# Tuning a helical minibinder against ribose 5-phosphate isomerase B

A protein surface crowded with charges poses a chemical problem: its polar groups are already well served by water, and a binder must offer suitable partners for those it covers. The site considered here, on bacterial ribose 5-phosphate isomerase B, mixed acidic and basic side chains with a few hydrophobic ones.

Target sequence: MKIAIGADHNGFELKNNVLIPWLKSQGHQVIDSGAYDHNSEDDYPDFANNVAMAISSSKAEKGIIICGSGVGASITANKVKGIRAAICHDTYSAKQGVEHDDMNIVCIGSKIIGEQMIHDILELFINASFSDHEERFVRRLNKVLDIEAQNS

Starting binder, 94 residues: MEELLNEIFDVDLNGNIKTLKDVFEEYEKRKKKVLKKAKLSEEKKNRIKYIFYKVKKKFLRQVADIEEKGEKVDVEEMDKKIQKVIRKKVKKLQ

The binder initially met the target through its third helix. Each candidate introduced three changes into the working design, the best so far, and was compared with it. Nothing was measured in a laboratory; both the structures and the effects of the changes were computed.

## Candidate 1: K31M/K32R/E71I

K31M/K32R/E71I ranked higher and became the working design. On the binder's second helix, R32 formed a salt bridge with target D146 that lysine had not made, perhaps thanks to arginine's longer reach. Positions 31 and 71 had no steady target contact before or after. Elsewhere, binder Y53 gained packing against target L141, while binder R47 lost a hydrogen bond to the target's H133 backbone.

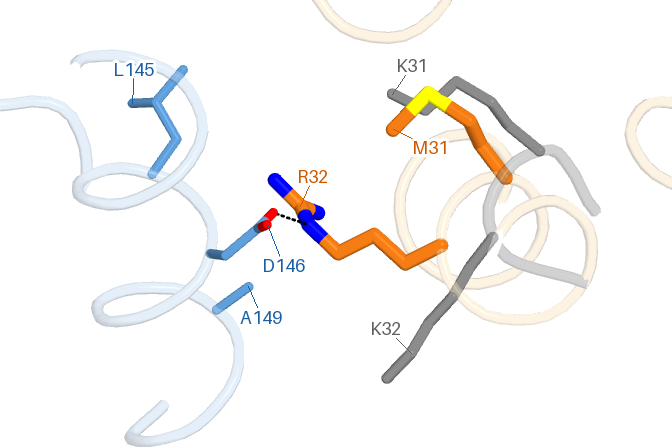
K32R and K31M near target L145, D146 and A149, with old side chains gray, new ones orange and target residues blue. Only one of the repeated predictions is pictured each time, with dashes for its possible hydrogen bonds; the text follows the consensus of the predictions, so the two can differ.

## Candidate 2: E25K/E42L/A64G

With E25K/E42L/A64G, computed binding went down sharply. Glycine removed the methyl group that binder A64 had rested against target S58, and may also have loosened the helix. The two glutamates had only grazed target K81 and R139, and their replacements found no partners. Binder Y53 also lost contact with target L141.

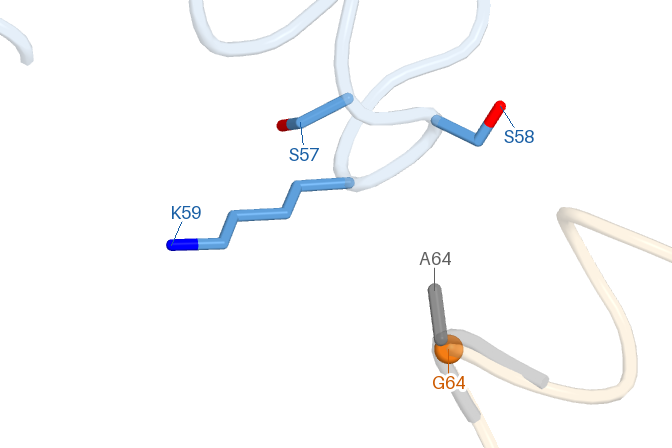
A64G beside target S57, S58 and K59.

## Candidate 3: E25A/E42V/N46G

E25A/E42V/N46G was disfavored by the calculation. Binder N46, on the third helix, had lain against target R139 and hydrogen-bonded to target N142 through both side chain and backbone. Glycine kept only the backbone bond, a plausible cause of the decline, although the faint contacts at 25 and 42 vanished too.

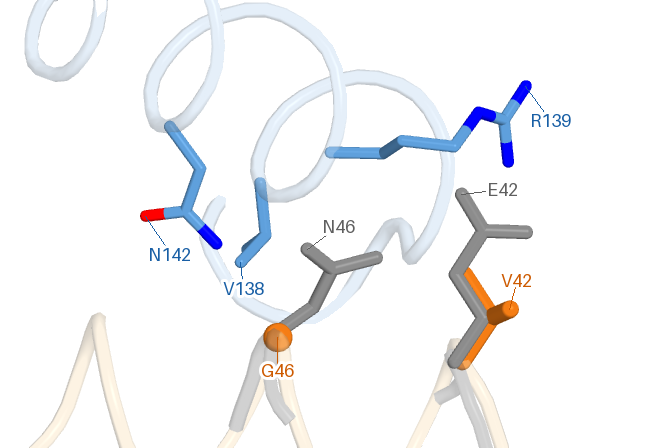
N46G and E42V with target V138, R139 and N142.

## Candidate 4: R32K/L35F/Y53R

The modelled interface deteriorated greatly with R32K/L35F/Y53R. Binder Y53 had hydrogen-bonded to target R84 and D102 while lying against L141 and L145. Arginine kept only L145 and bonded to N142 instead, apparently a poor substitute for the ring and hydroxyl. Binder positions 32 and 49 both lost their salt bridges to target D146, and K57 lost its bridge to target D102. Position 35 made no steady contact either way.

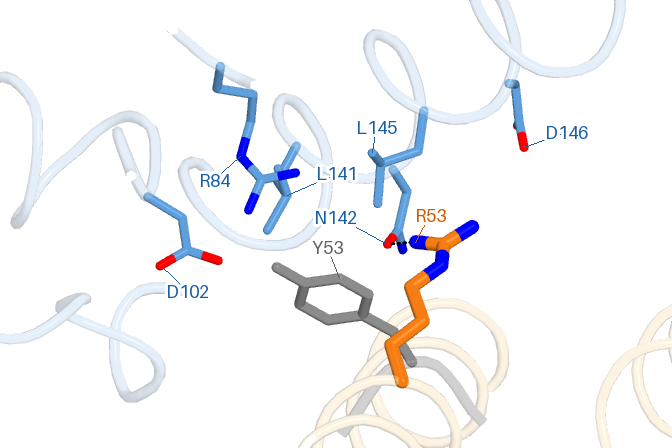
Y53R among target R84, D102, L141, N142, L145 and D146.

## Candidate 5: R47L/Y50H/A64H

R47L/Y50H/A64H ranked lower. Binder Y50 had nestled among target F130, D132, V138 and L141. The smaller histidine preserved the hydrogen bond to D132 but no longer reached L141, and leucine at 47 could not replace arginine's bond to the D132 backbone. H64 added contact with target K59, evidently too little to compensate.

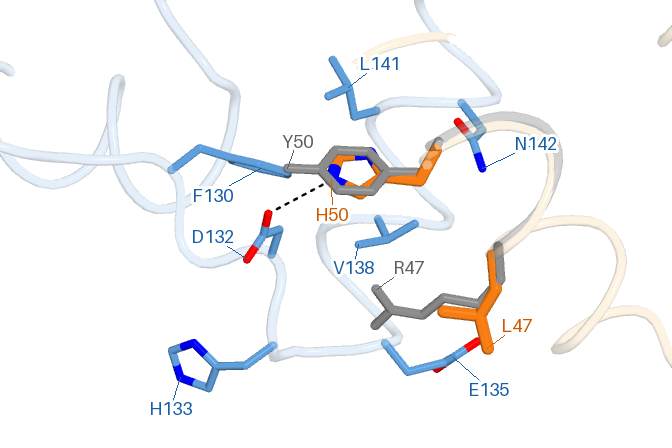
Y50H and R47L near target F130, D132, H133, E135, V138 and L141.

## Candidate 6: N46Q/R61Y/A64L

N46Q/R61Y/A64L was predicted to diminish binding severely. Glutamine retained all of asparagine's contacts. Farther along the helix, binder position 61 traded its salt bridge with target E61 for packing against K2 and S58, and L64 shifted from target S58 to K59. Two bulky, largely hydrophobic groups may have suited this polar region poorly.

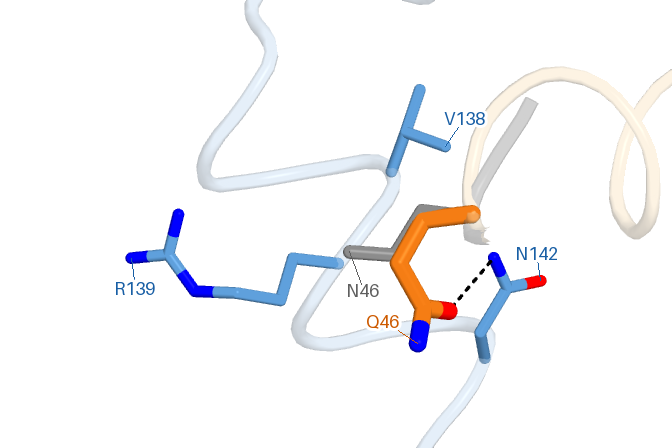
N46Q with target V138, R139 and N142.

## Candidate 7: R32M/R47T/R61K

Computed binding fell with R32M/R47T/R61K. Each arginine surrendered a polar interaction: the bridge to target D146, the hydrogen bond to the D132 backbone and the bridge to E61, respectively. Binder K61 stayed positive yet only brushed target S58 and E61, showing that conserving a charge need not conserve a contact.

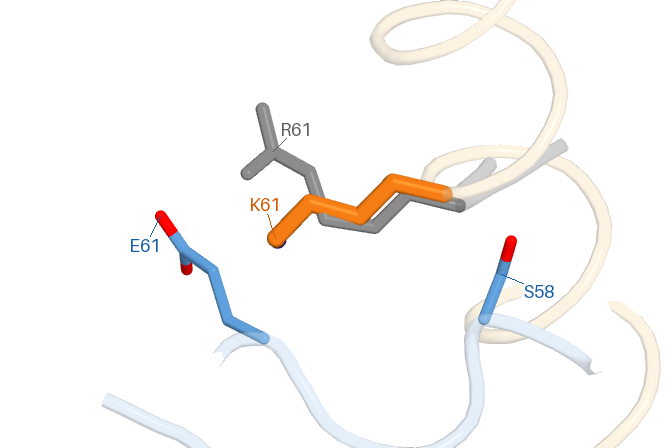
R61K beside target S58 and E61.

## Candidate 8: K21L/K49T/A64H

The calculation strongly disfavored K21L/K49T/A64H. Threonine at binder position 49 still touched target N142 but, being short and neutral, could not form a salt bridge with D146. Binder N46 also lost its side-chain bond to N142, so the disturbance seemed to spread. H64 again met target S58 and K59, while position 21 lost a glancing contact with S56.

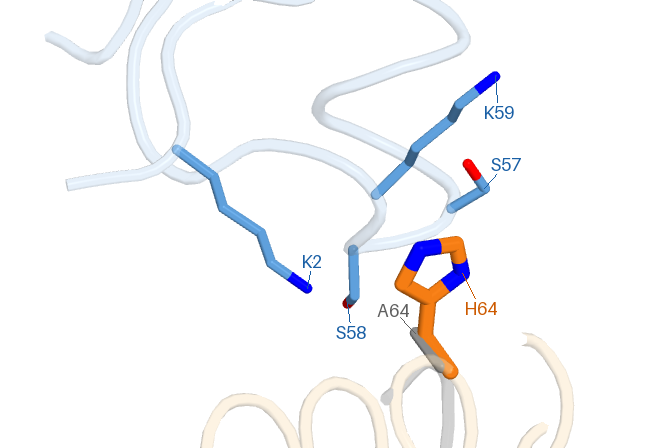
A64H near target K2, S57, S58 and K59.

## Candidate 9: E42Q/N46W/L60Y

E42Q/N46W/L60Y ranked far lower. Binder W46 lay against target R139 and N142 but gave up the side-chain hydrogen bond. Binder Y53 and A64 lost their packing on target L141 and S58, suggesting that added bulk had shifted the helix. Position 42 lost its faint contact, and position 60 still only skimmed S58.

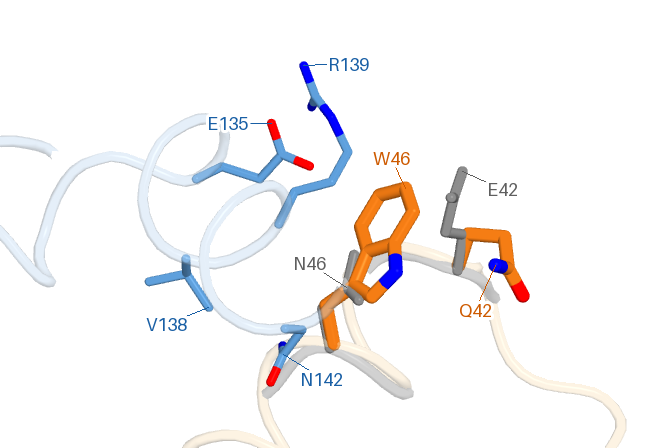
N46W and E42Q with target E135, V138, R139 and N142.

## Candidate 10: E43K/R61H/K69A

The modelled interface improved with E43K/R61H/K69A, which became the working design. Binder position 43 still lay against target E135, but lysine presumably relieved the repulsion between two acids. In this model, binder R47 also formed a salt bridge with E135. H61 exchanged the bridge to target E61 for packing on S58 and E61 and a hydrogen bond to the S58 backbone. Position 69 made no steady contact, and no single change could be given the credit.

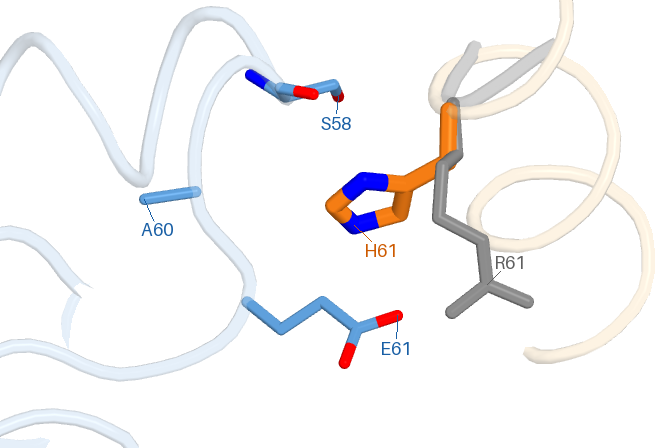
R61H beside target S58, A60 and E61.

## Candidate 11: Y50R/Y53W/A64K

Y50R/Y53W/A64K sent computed binding steeply down, and the binder could not be placed reliably on the target. New contacts therefore could not be read. Both tyrosines had combined hydrophobic packing with hydrogen bonding, and replacing them together probably disrupted the center of the interface.

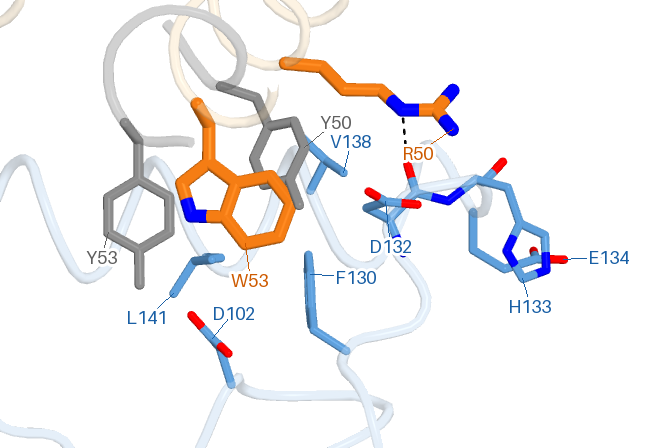
Y50R and Y53W with target D102, F130, D132, V138 and L141.

## Candidate 12: K49H/Y50M/H61Y

K49H/Y50M/H61Y was predicted to diminish binding. Binder M50 still fitted against target F130, V138 and L141 but lost D132. H49 lost the salt bridge to target D146, and Y61 the hydrogen bond to the S58 backbone. Much of the packing survived, which suggested that the polar interactions mattered in their own right.

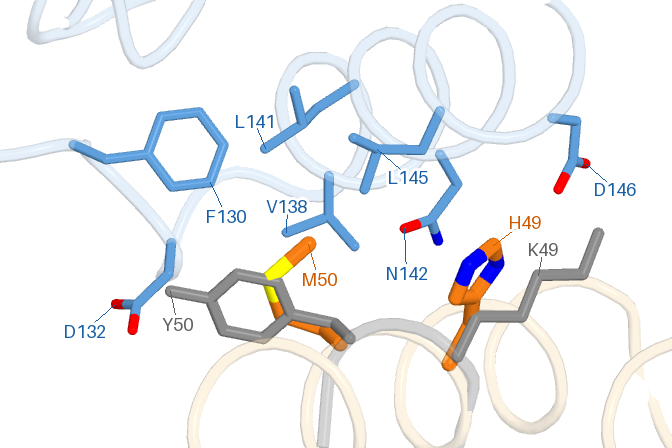
Y50M and K49H among target F130, D132, V138, L141, N142 and D146.

## Candidate 13: R32M/K43I/Y50F

With R32M/K43I/Y50F, the modelled interface deteriorated markedly. Binder F50 kept tyrosine's packing but lacked the hydroxyl to bond with target D132. M32 lost the D146 bridge and contact with target A149. I43 still touched target E135, but binder R47 no longer bridged to it. The hydroxyl's share of the decline could not be separated from these other losses.

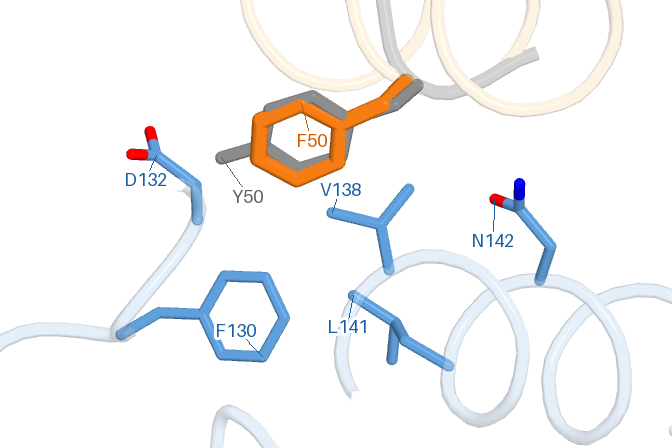
Y50F among target F130, D132, V138, L141 and N142.

## Candidate 14: R32L/L60F/A64S

R32L/L60F/A64S ranked below the working design. Binder S64 gained a hydrogen bond to the target's S58 backbone, and F60 remained peripheral, but L32 lost both D146 and A149. Binder N46, R47 and Y53 also lost polar links to target N142, E135 and D102, respectively. Together these losses likely outweighed the new bond.

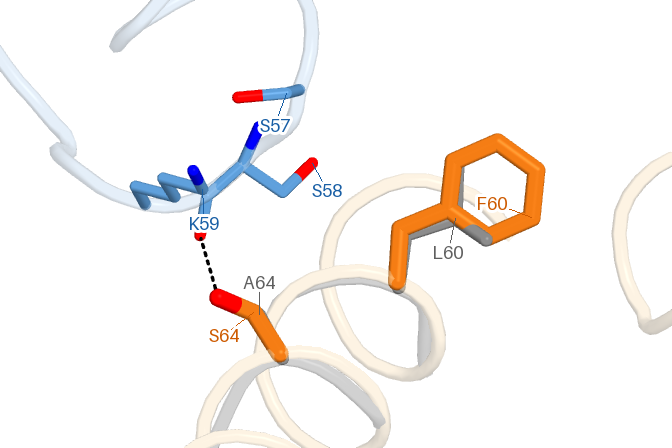
A64S and L60F beside target S57, S58 and K59.

## Candidate 15: Y50E/K57L/D65N

Y50E/K57L/D65N was heavily disfavored, leaving no trustworthy model of the complex. In the earlier arrangement, binder E50 would have put a negative charge beside target D132 and its hydrophobic neighbors. K57L and D65N also removed the charges that had paired with target D102 and K2.

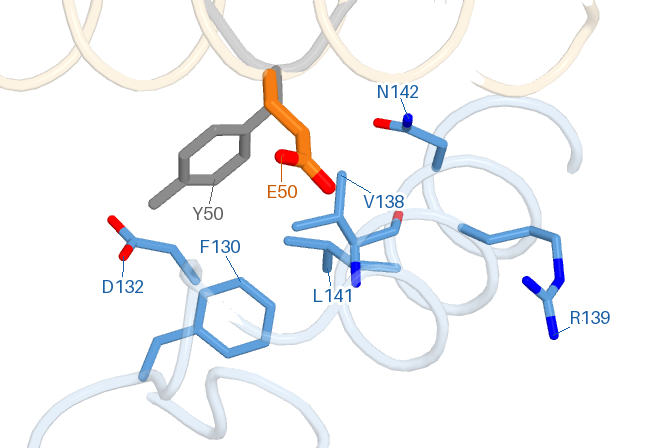
Y50E, laid onto the earlier design's pose, with target F130, D132, V138, R139, L141 and N142.

## What the target asks of a binder

The best design was candidate 10, carrying K31M/K32R/E43K/R61H/K69A/E71I. It ranked far above the start, and its interface was predicted with confidence.

Final sequence: MEELLNEIFDVDLNGNIKTLKDVFEEYEKRMRKVLKKAKLSEKKKNRIKYIFYKVKKKFLHQVADIEEAGIKVDVEEMDKKIQKVIRKKVKKLQ

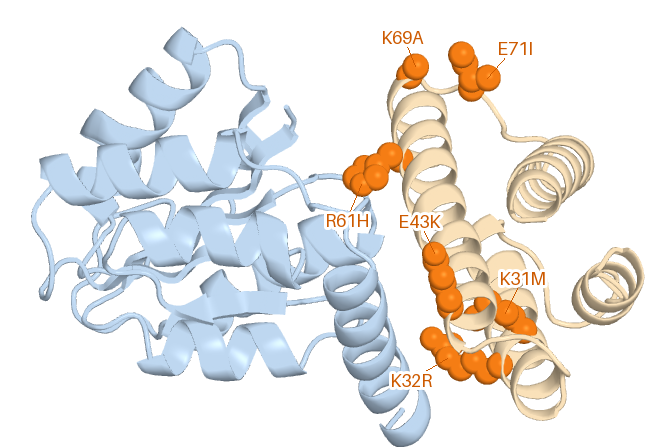
The final complex, with the target pale blue, the binder pale orange and side chains that differ from the start as orange spheres.

Because changes came in groups, preferences at single positions remained inferences. At the center, the predictions favored tyrosines at binder positions 50 and 53, with rings against target F130, V138, L141 and L145 and hydrogen bonds to D132, R84 and D102. Nearby, they favored a compact amide, binder N46, facing target N142.

Around this core, the favored design matched target acids with basic side chains: R32 and K49 for D146, K43 and R47 near E135, and K54 and K57 for D132 and D102, respectively. At the far end of the helix, binder H61 and the small A64 met target S58, while binder D65 and E68 paired with target K2.

The predictions argued against charged residues in place of the tyrosines, glycine or bulky groups at 46 and 64, and hydrophobic replacements that kept the packing but abandoned a polar partner.